Varying a minibinder against a DUF3850 protein

The starting design is an 86-residue minibinder that sits with its beta strands against a DUF3850 domain-containing protein from a Candidatus Woesearchaeota archaeon. All structures and outcomes here are computed predictions, and real binding may differ.

Target: MFDVRYKGLRIEITLAACRESMSENIDLNDVVEILEDGYDCGTGKRKKGIVERCLRKGNKVFKTVVAQTSVRYLDGFQEDVWRLIHVGKFTYSRKHKRRE

Starting design: MKVSGKAKLSEKVLELIEKLFPDEEIESISAEVVPLKANGKTKKLLFVAVSVSVKKDEYLRDYDVRLVAEGDEIKGYVVADEVEEQ

Structure prediction before any mutation:
């Protein structure tokens, strides 16, 4: 796995987010940029261990969601990480958001 | 036990998965390799979904086991419990 970090913790990834990273062409370095340079854009504020950040670039908004969790290694060591749950991009002007 | 997916699992990977669930009956294993980009490089990650029988007469529990591989060598794993999402 890559050694890419946010606030001292390594970025880990889910299968769904890995697929999104590839299909959206948003790599882990872009994820860290969104986390470091973006703004809080989560609808569920104060959810512990969850960070939802957005970064506007031109007419697009880039969004990522990470959750604090632990990785278990084969030697029994555990590492605290950010698990990347979601990454994507949206067109900036969003008058109509369906919750469907 | 059913083994499926877009990737074949080596004997070493199957043995590791069985060791992670020693007291549970594995119903199915599926595997997928997905590329990930960072630092100008691409690495392939092995994702393995394991379905086990936790309460034989009630329901299956699914685990998402991500194996980190470089070539044929397994470096580590992550296990997520799907039951927490219900």
């Amino acid at each position: 796995m890559f050694d890419v970090r946010y606030k001292g913790l390594r970025i880990e990834i889910t299968l769904a987010a890995c697929r999104e990273s590839m299909s959206e062409n948003i790599d882990l370095n872009d994820v860290v940029e969104i986390l470091e340079d973006g703004y809080d854009c989560g609808t569920g504020k104060r959810k512990k261990g969850i960070v939802e950040r957005c970064l506007r670039k031109g007419n697009k908004v880039f969004k990522t969601v990470v959750a604090q969790t632990s990785v278990r290694y084969l030697d029994g060591f555990q590492e605290d990480v950010w698990r990347l749950i979601h990454v994507g991009k949206f067109t900036y002007s969003r008058k109509h958001k369906r919750r469907e | 036990m059913k083994v499926s997916g877009k990737a074949k699992l080596s004997e070493k990977v199957l043995e590791l998965i069985e060791k992670l669930f020693p007291d549970e009956e594995i119903e199915s294993i599926s595997a997928e390799v997905v590329p990930l980009k960072a630092n100008g490089k691409t690495k392939k990650l092995l994702f393995v979904a394991v379905s086990v029988s936790v309460k034989k007469d009630e329901y299956l529990r699914d685990y998402d086991v991500r194996l980190v591989a470089e070539g044929d060598e397994i470096k580590g794993y992550v296990v997520a419990d799907e039951v927490e999402e219900q």

The binder's second strand crosses a largely nonpolar target patch that includes Phe2, Cys18, Met22 and Leu28. Its fifth strand and first helix lie by target Leu74, and salt bridges reach target Glu12, Arg19 and Arg83. Each round makes replacements in the best binder so far, the incumbent.

Round 1 makes p.Lys37Ile, p.Asn39Glu, p.Thr42Phe and p.Phe47Val. The old residues respectively bond to target Leu28's backbone, hydrogen-bond to Asn29, graze Phe2, and cover Ile13 through Leu15 plus Cys18. The variant greatly underperforms in silico. It has no reliable placement, possibly in part because the Asn29 bonds are disturbed.

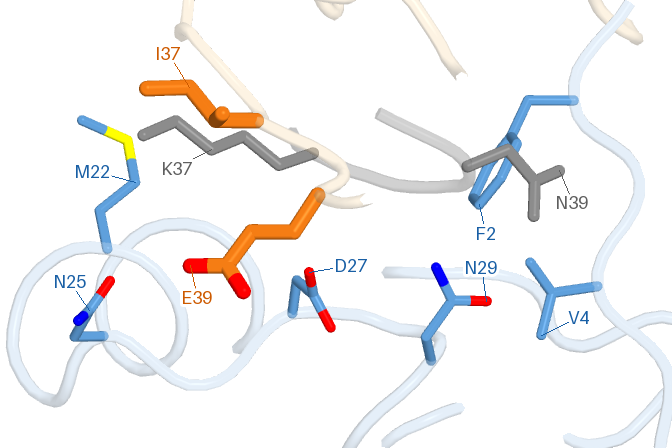
Replacements p.Lys37Ile and p.Asn39Glu near target Asp27 and Asn29, with old side chains gray, new ones orange and target residues blue. Each close-up shows one of several predicted models, with close polar atoms joined by dashes; some don't hold up in repeat predictions, and the text doesn't count them.

Round 2 tries p.Leu16Ile, p.Lys43Arg, p.Phe47Tyr and p.Val68Asp, at positions touching target Leu74, Phe2, the Leu15 region and Met1. The modelled interaction gets weaker. Binder Tyr47 and Asp68 hydrogen-bond to the target backbone, but packing against target Leu74 and Phe2 thins. The polar gains may not repay the lost packing.

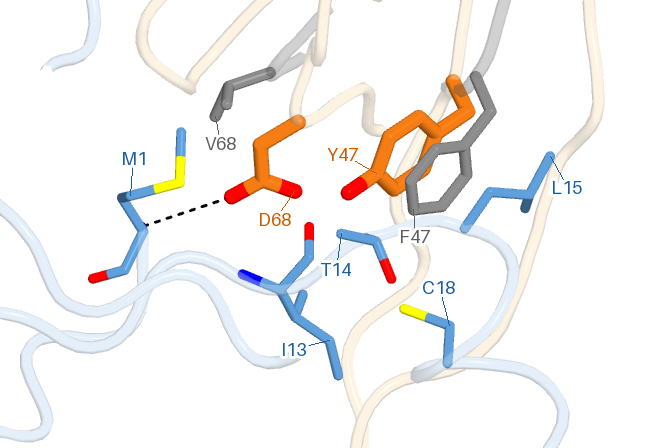
Replacements p.Phe47Tyr and p.Val68Asp near target Met1 and Ile13.

Round 3 pairs p.Asp64Glu, at the salt bridge to target Arg83, with p.Val68Ile, against target Met1. This design is far less likely to bind, by the model. No dependable contacts emerge to explain why such conservative changes cost so much.

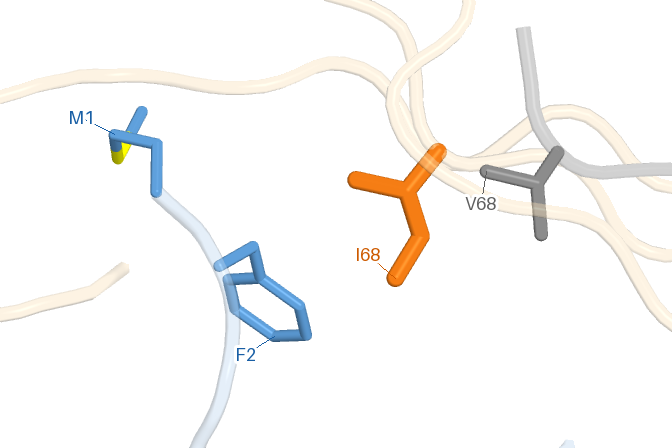
Replacement p.Val68Ile beside target Met1 and Phe2.

Round 4 brings p.Phe47Ile, p.Arg66Ser, p.Tyr77Thr and p.Glu84Arg. The first three old residues meet the target's Leu15 region, Glu12, and Arg72 with Leu74; the fourth has no steady partner. The variant outperforms in silico and becomes the incumbent. Binder Ile47 rests on target Leu15, and Thr77 hydrogen-bonds to target Glu12, which loses its salt bridge. Binder Gly76 and Leu67 now engage target Leu74. Smaller side chains may let the backbones pair more closely, though no single replacement can be credited.

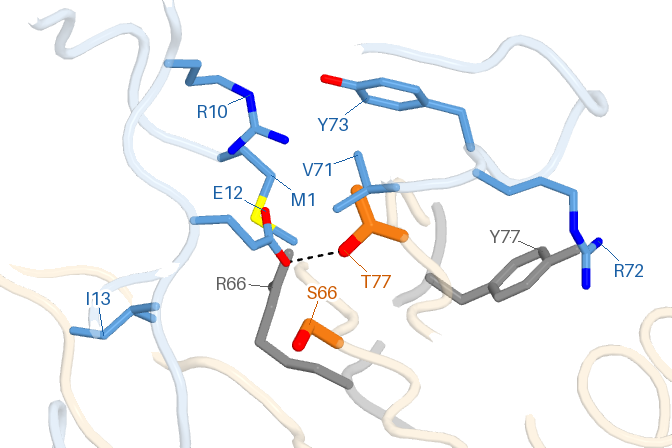
Replacements p.Tyr77Thr and p.Arg66Ser near target Glu12, Val71 and Tyr73.

Round 5 tests p.Asn39Thr, p.Asp64Val and p.Val78Ile, where the binder bonds to target Asn29, Arg83 and the Arg72 backbone. The result is expected to be a much weaker binder. Its position is uncertain; removing the charge facing Arg83 may contribute.

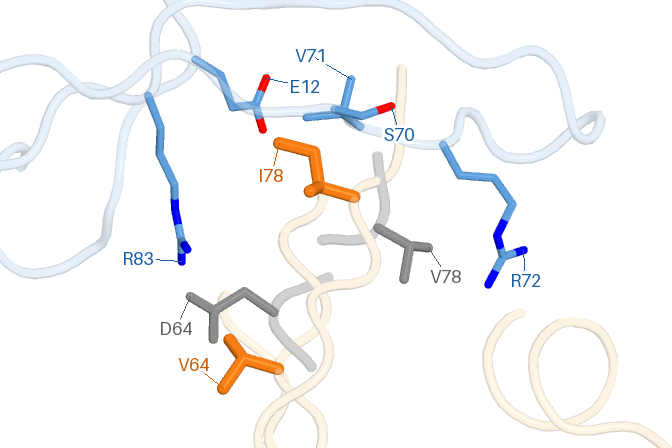
Replacements p.Val78Ile and p.Asp64Val, overlaid on the earlier pose, near target Arg72 and Arg83.

Round 6 combines p.Glu32Asp, at target Leu15 and Arg19, with p.Pro35Phe, at target Met22. The modelled interaction gets much weaker. Binder Asp32 keeps the salt bridge but leaves Leu15, perhaps because it is shorter, while Phe35 still meets Met22. Binder Leu67 and Gly76 also let go of target Leu74.

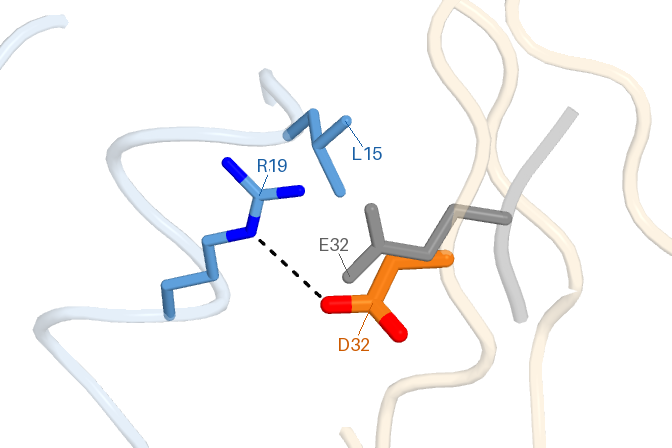
Replacement p.Glu32Asp beside target Leu15 and Arg19.

Round 7 introduces p.Lys41Glu, p.Lys75Leu, p.Gly76Lys and p.Val79Pro. On the target, the first position touches Phe2, the second grazes Leu74, the third bonds to its backbone, and the fourth meets Val71 and Arg83. In silico, the variant underperforms badly. No clear pose forms, plausibly because proline, lacking a backbone NH, disrupts the fifth strand.

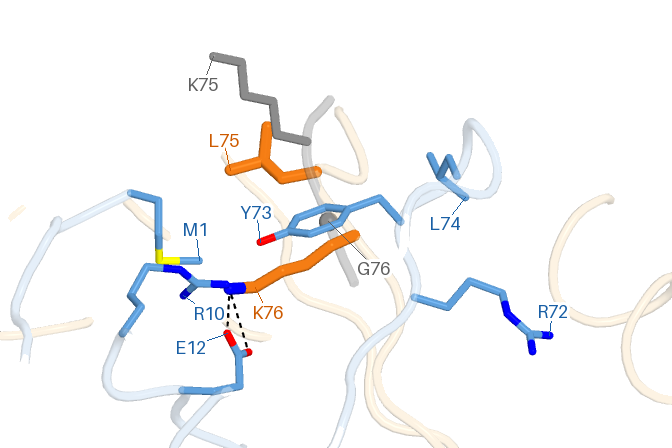
Replacements p.Gly76Lys and p.Lys75Leu near target Tyr73 and Leu74.

Round 8 makes p.Ala38Met and p.Thr42Trp, both by target Phe2, with p.Gly76Tyr and p.Thr77Val, at bonds to target Leu74 and Glu12. By the model, binding is far less likely. The pose is unresolved, but valine lacks the hydroxyl suited to Glu12, and the added bulk may crowd the interface.

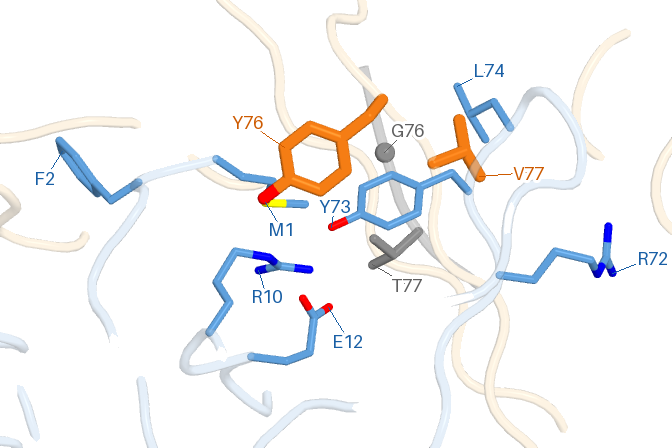
Replacements p.Thr77Val and p.Gly76Tyr, overlaid on the earlier pose, near target Glu12 and Leu74.

Round 9 installs aromatics through p.Leu20Tyr, p.Leu36Trp, p.Asp64Tyr and p.Val79Tyr. The old residues contact target Leu74, the Phe2 patch, Arg83 and Val71. A much weaker binder is expected. The model cannot place it reliably, perhaps because the rings do not fit.

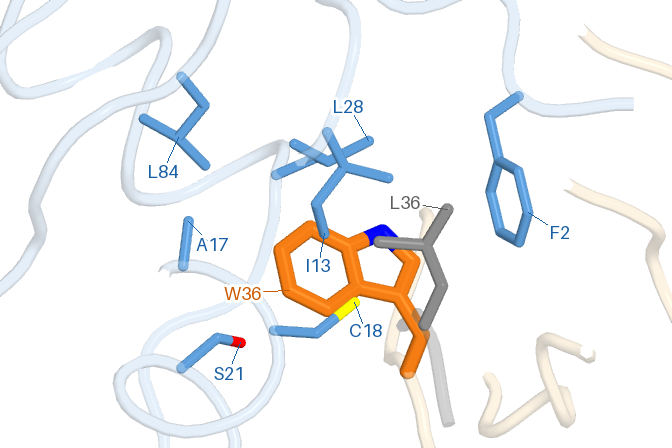
Replacement p.Leu36Trp among target Phe2, Ile13 and Leu28.

Round 10 applies p.Glu32Leu and p.Ile47Asn to two residues touching target Leu15, the first also pairing with Arg19. The design underperforms heavily in silico. It finds no settled position, which may reflect losing a salt bridge while putting a polar group against leucine.

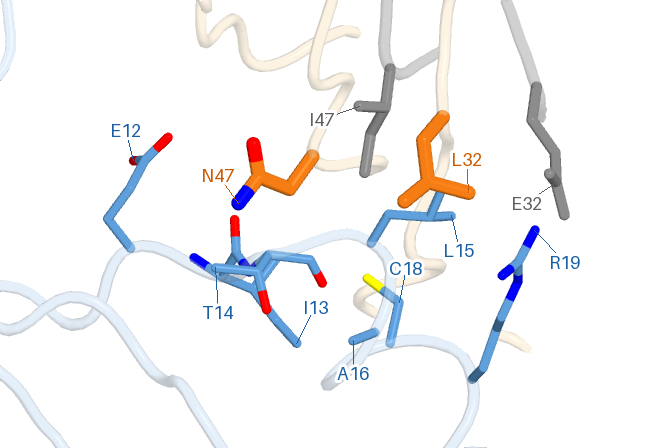
Replacements p.Glu32Leu and p.Ile47Asn, overlaid on the earlier pose, near target Leu15 and Arg19.

Round 11 tries p.Pro35Phe, p.Asn39Ser and p.Val78Asp, at contacts with target Met22, Asn29 and Arg72. The modelled interaction weakens sharply, leaving no trustworthy pose. Serine may fall short of Asn29, and aspartate generally suits strands poorly.

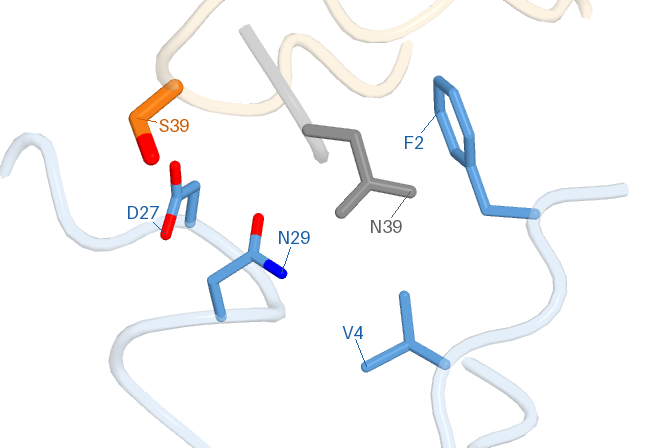
Replacement p.Asn39Ser, overlaid on the earlier pose, near target Asp27 and Asn29.

Round 12 joins p.Glu32Met, at target Leu15 and Arg19, with p.Val79Glu, at target Val71 and Arg83. The model finds this variant far less likely to bind. Its placement is doubtful; methionine cannot form the salt bridge, and glutamate may sit poorly against Val71.

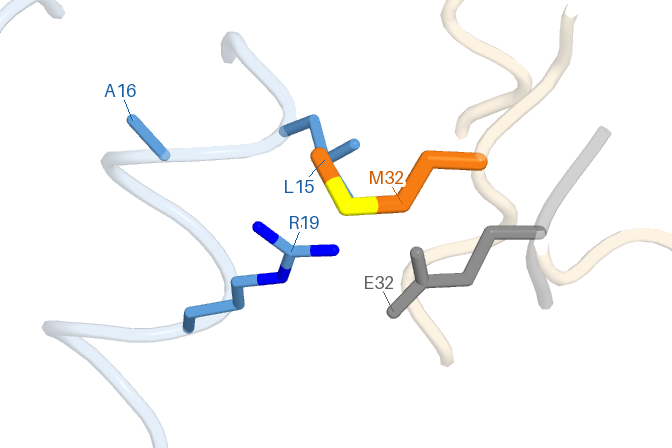
Replacement p.Glu32Met, overlaid on the earlier pose, near target Leu15 and Arg19.

Round 13 makes p.Val34Leu, against target Leu15 and Cys18, and p.Ala38Val, against target Phe2 and Leu28. The result is expected to be a stronger binder, and both replacements carry forward. Those contacts persist, and binder Leu34 also reaches target Arg19. Binder Lys37 gains target Asn25 and Asp27, although some neighbouring contacts lapse. Modest nonpolar growth probably fills the patch better.

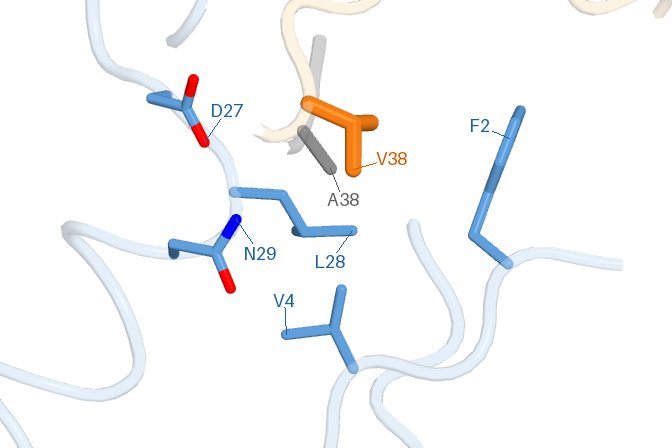
Replacement p.Ala38Val beside target Phe2 and Leu28.

Round 14 tests p.Glu32Gln and p.Leu34Phe, where both old residues touch target Leu15 and Arg19. The variant underperforms by a wide margin in silico. With no firm pose to inspect, lost charge and excess bulk are both plausible causes.

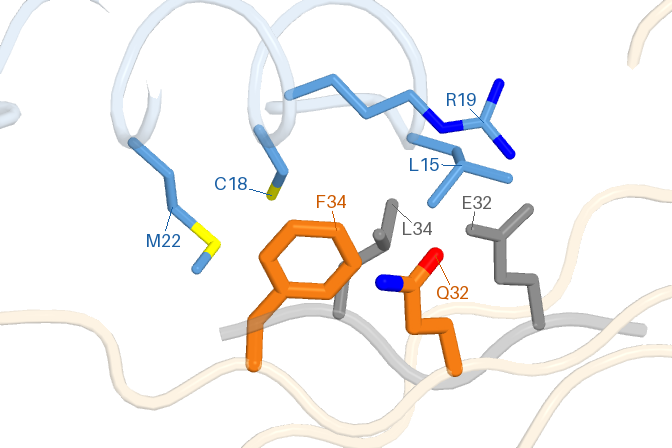
Replacements p.Leu34Phe and p.Glu32Gln near target Leu15, Cys18 and Arg19.

Round 15 brings p.Leu20Ile, p.Lys43Val and p.Ser66Arg, at positions that touch target Leu74, touch Phe2 and skim Glu12. The modelled interaction becomes far weaker. The first two contacts survive and binder Arg66 regains its bridge to target Glu12, but binder Asp64 loses target Arg83 and Thr77 loses target Met1. Arginine may unsettle its neighbours here.

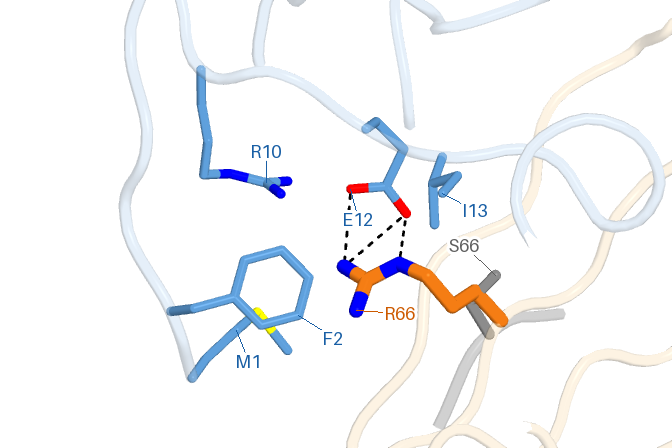
Replacement p.Ser66Arg near target Met1 and Glu12.

Round 16 combines p.Leu16Ile, p.Lys37Arg and p.Asp64Glu. Binder Leu16 currently has no steady partner, Lys37 meets target Asn25, Asp27 and Leu28, and Asp64 pairs with target Arg83. The variant is more likely to bind, by the model, and becomes the incumbent. Binder Ile16 reaches target Leu74, Arg37 keeps lysine's partners, and Glu64 retains its bridge while adding packing on target Thr14 and Leu15 and a bond to Leu15's backbone. Extra reach may help. Two of these replacements appeared in losing rounds 2 and 3, so context evidently matters.

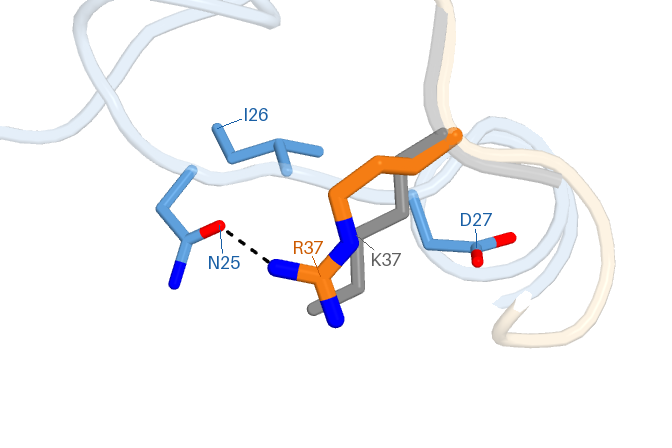
Replacement p.Lys37Arg beside target Asn25 and Asp27.

Round 17 makes p.Ile16Leu, p.Glu64Tyr, p.Ser66Leu and p.Val78Phe, at contacts with target Leu74, Arg83, Glu12 (faintly) and the Arg72 backbone. The design is expected to bind much more weakly. No convincing pose remains, possibly owing to the lost charge and added bulk.

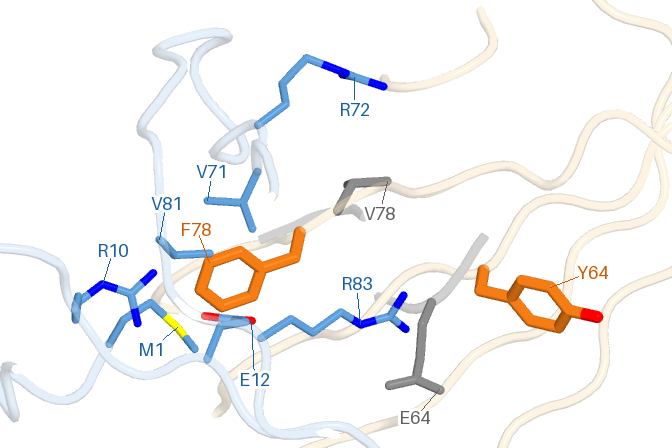
Replacements p.Val78Phe and p.Glu64Tyr, overlaid on the earlier pose, near target Arg72 and Arg83.

The overall best is the round 16 design, which carries the replacements of rounds 4, 13 and 16 and far outperforms the start in silico.

Final design: MKVSGKAKLSEKVLEIIEKLFPDEEIESISAEVLPLRVNGKTKKLLIVAVSVSVKKDEYLRDYEVSLVAEGDEIKGTVVADEVREQ

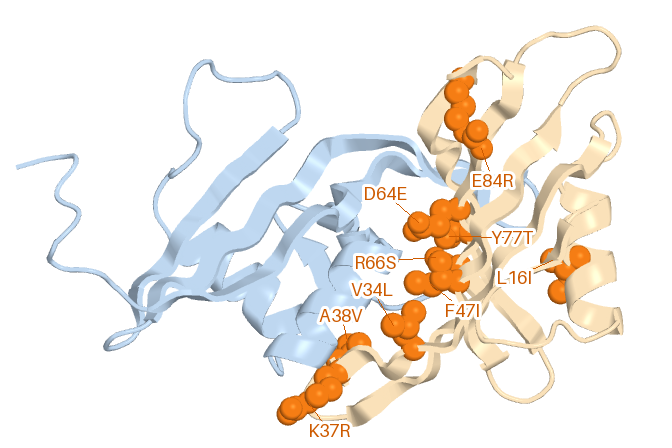
The final complex, with the target pale blue, the binder pale orange and side chains that differ from the start as orange spheres.

Against this target, the predictions favor two anchoring strands. On one, binder Leu34, Pro35, Leu36 and Val38 cover the nonpolar patch with moderately sized side chains, supported by nearby Ile47, while Arg37 and Asn39 supply hydrogen bonds. On the other, binder Gly76 and Val78 pair with the target backbone at Leu74 and Arg72, Thr77 offers a hydroxyl to target Glu12, and Val79 covers target Val71. Around these anchors, they favor aliphatic residues at binder positions 16, 20 and 67 against target Leu74, a small residue at 66, and glutamates at 32 and 64 facing target Arg19 and Arg83. They disfavor removing those acids, adding large aromatics to the anchors, or putting proline or acids at binder positions 78 and 79. Because every round changes several residues, each preference remains an inference from combinations.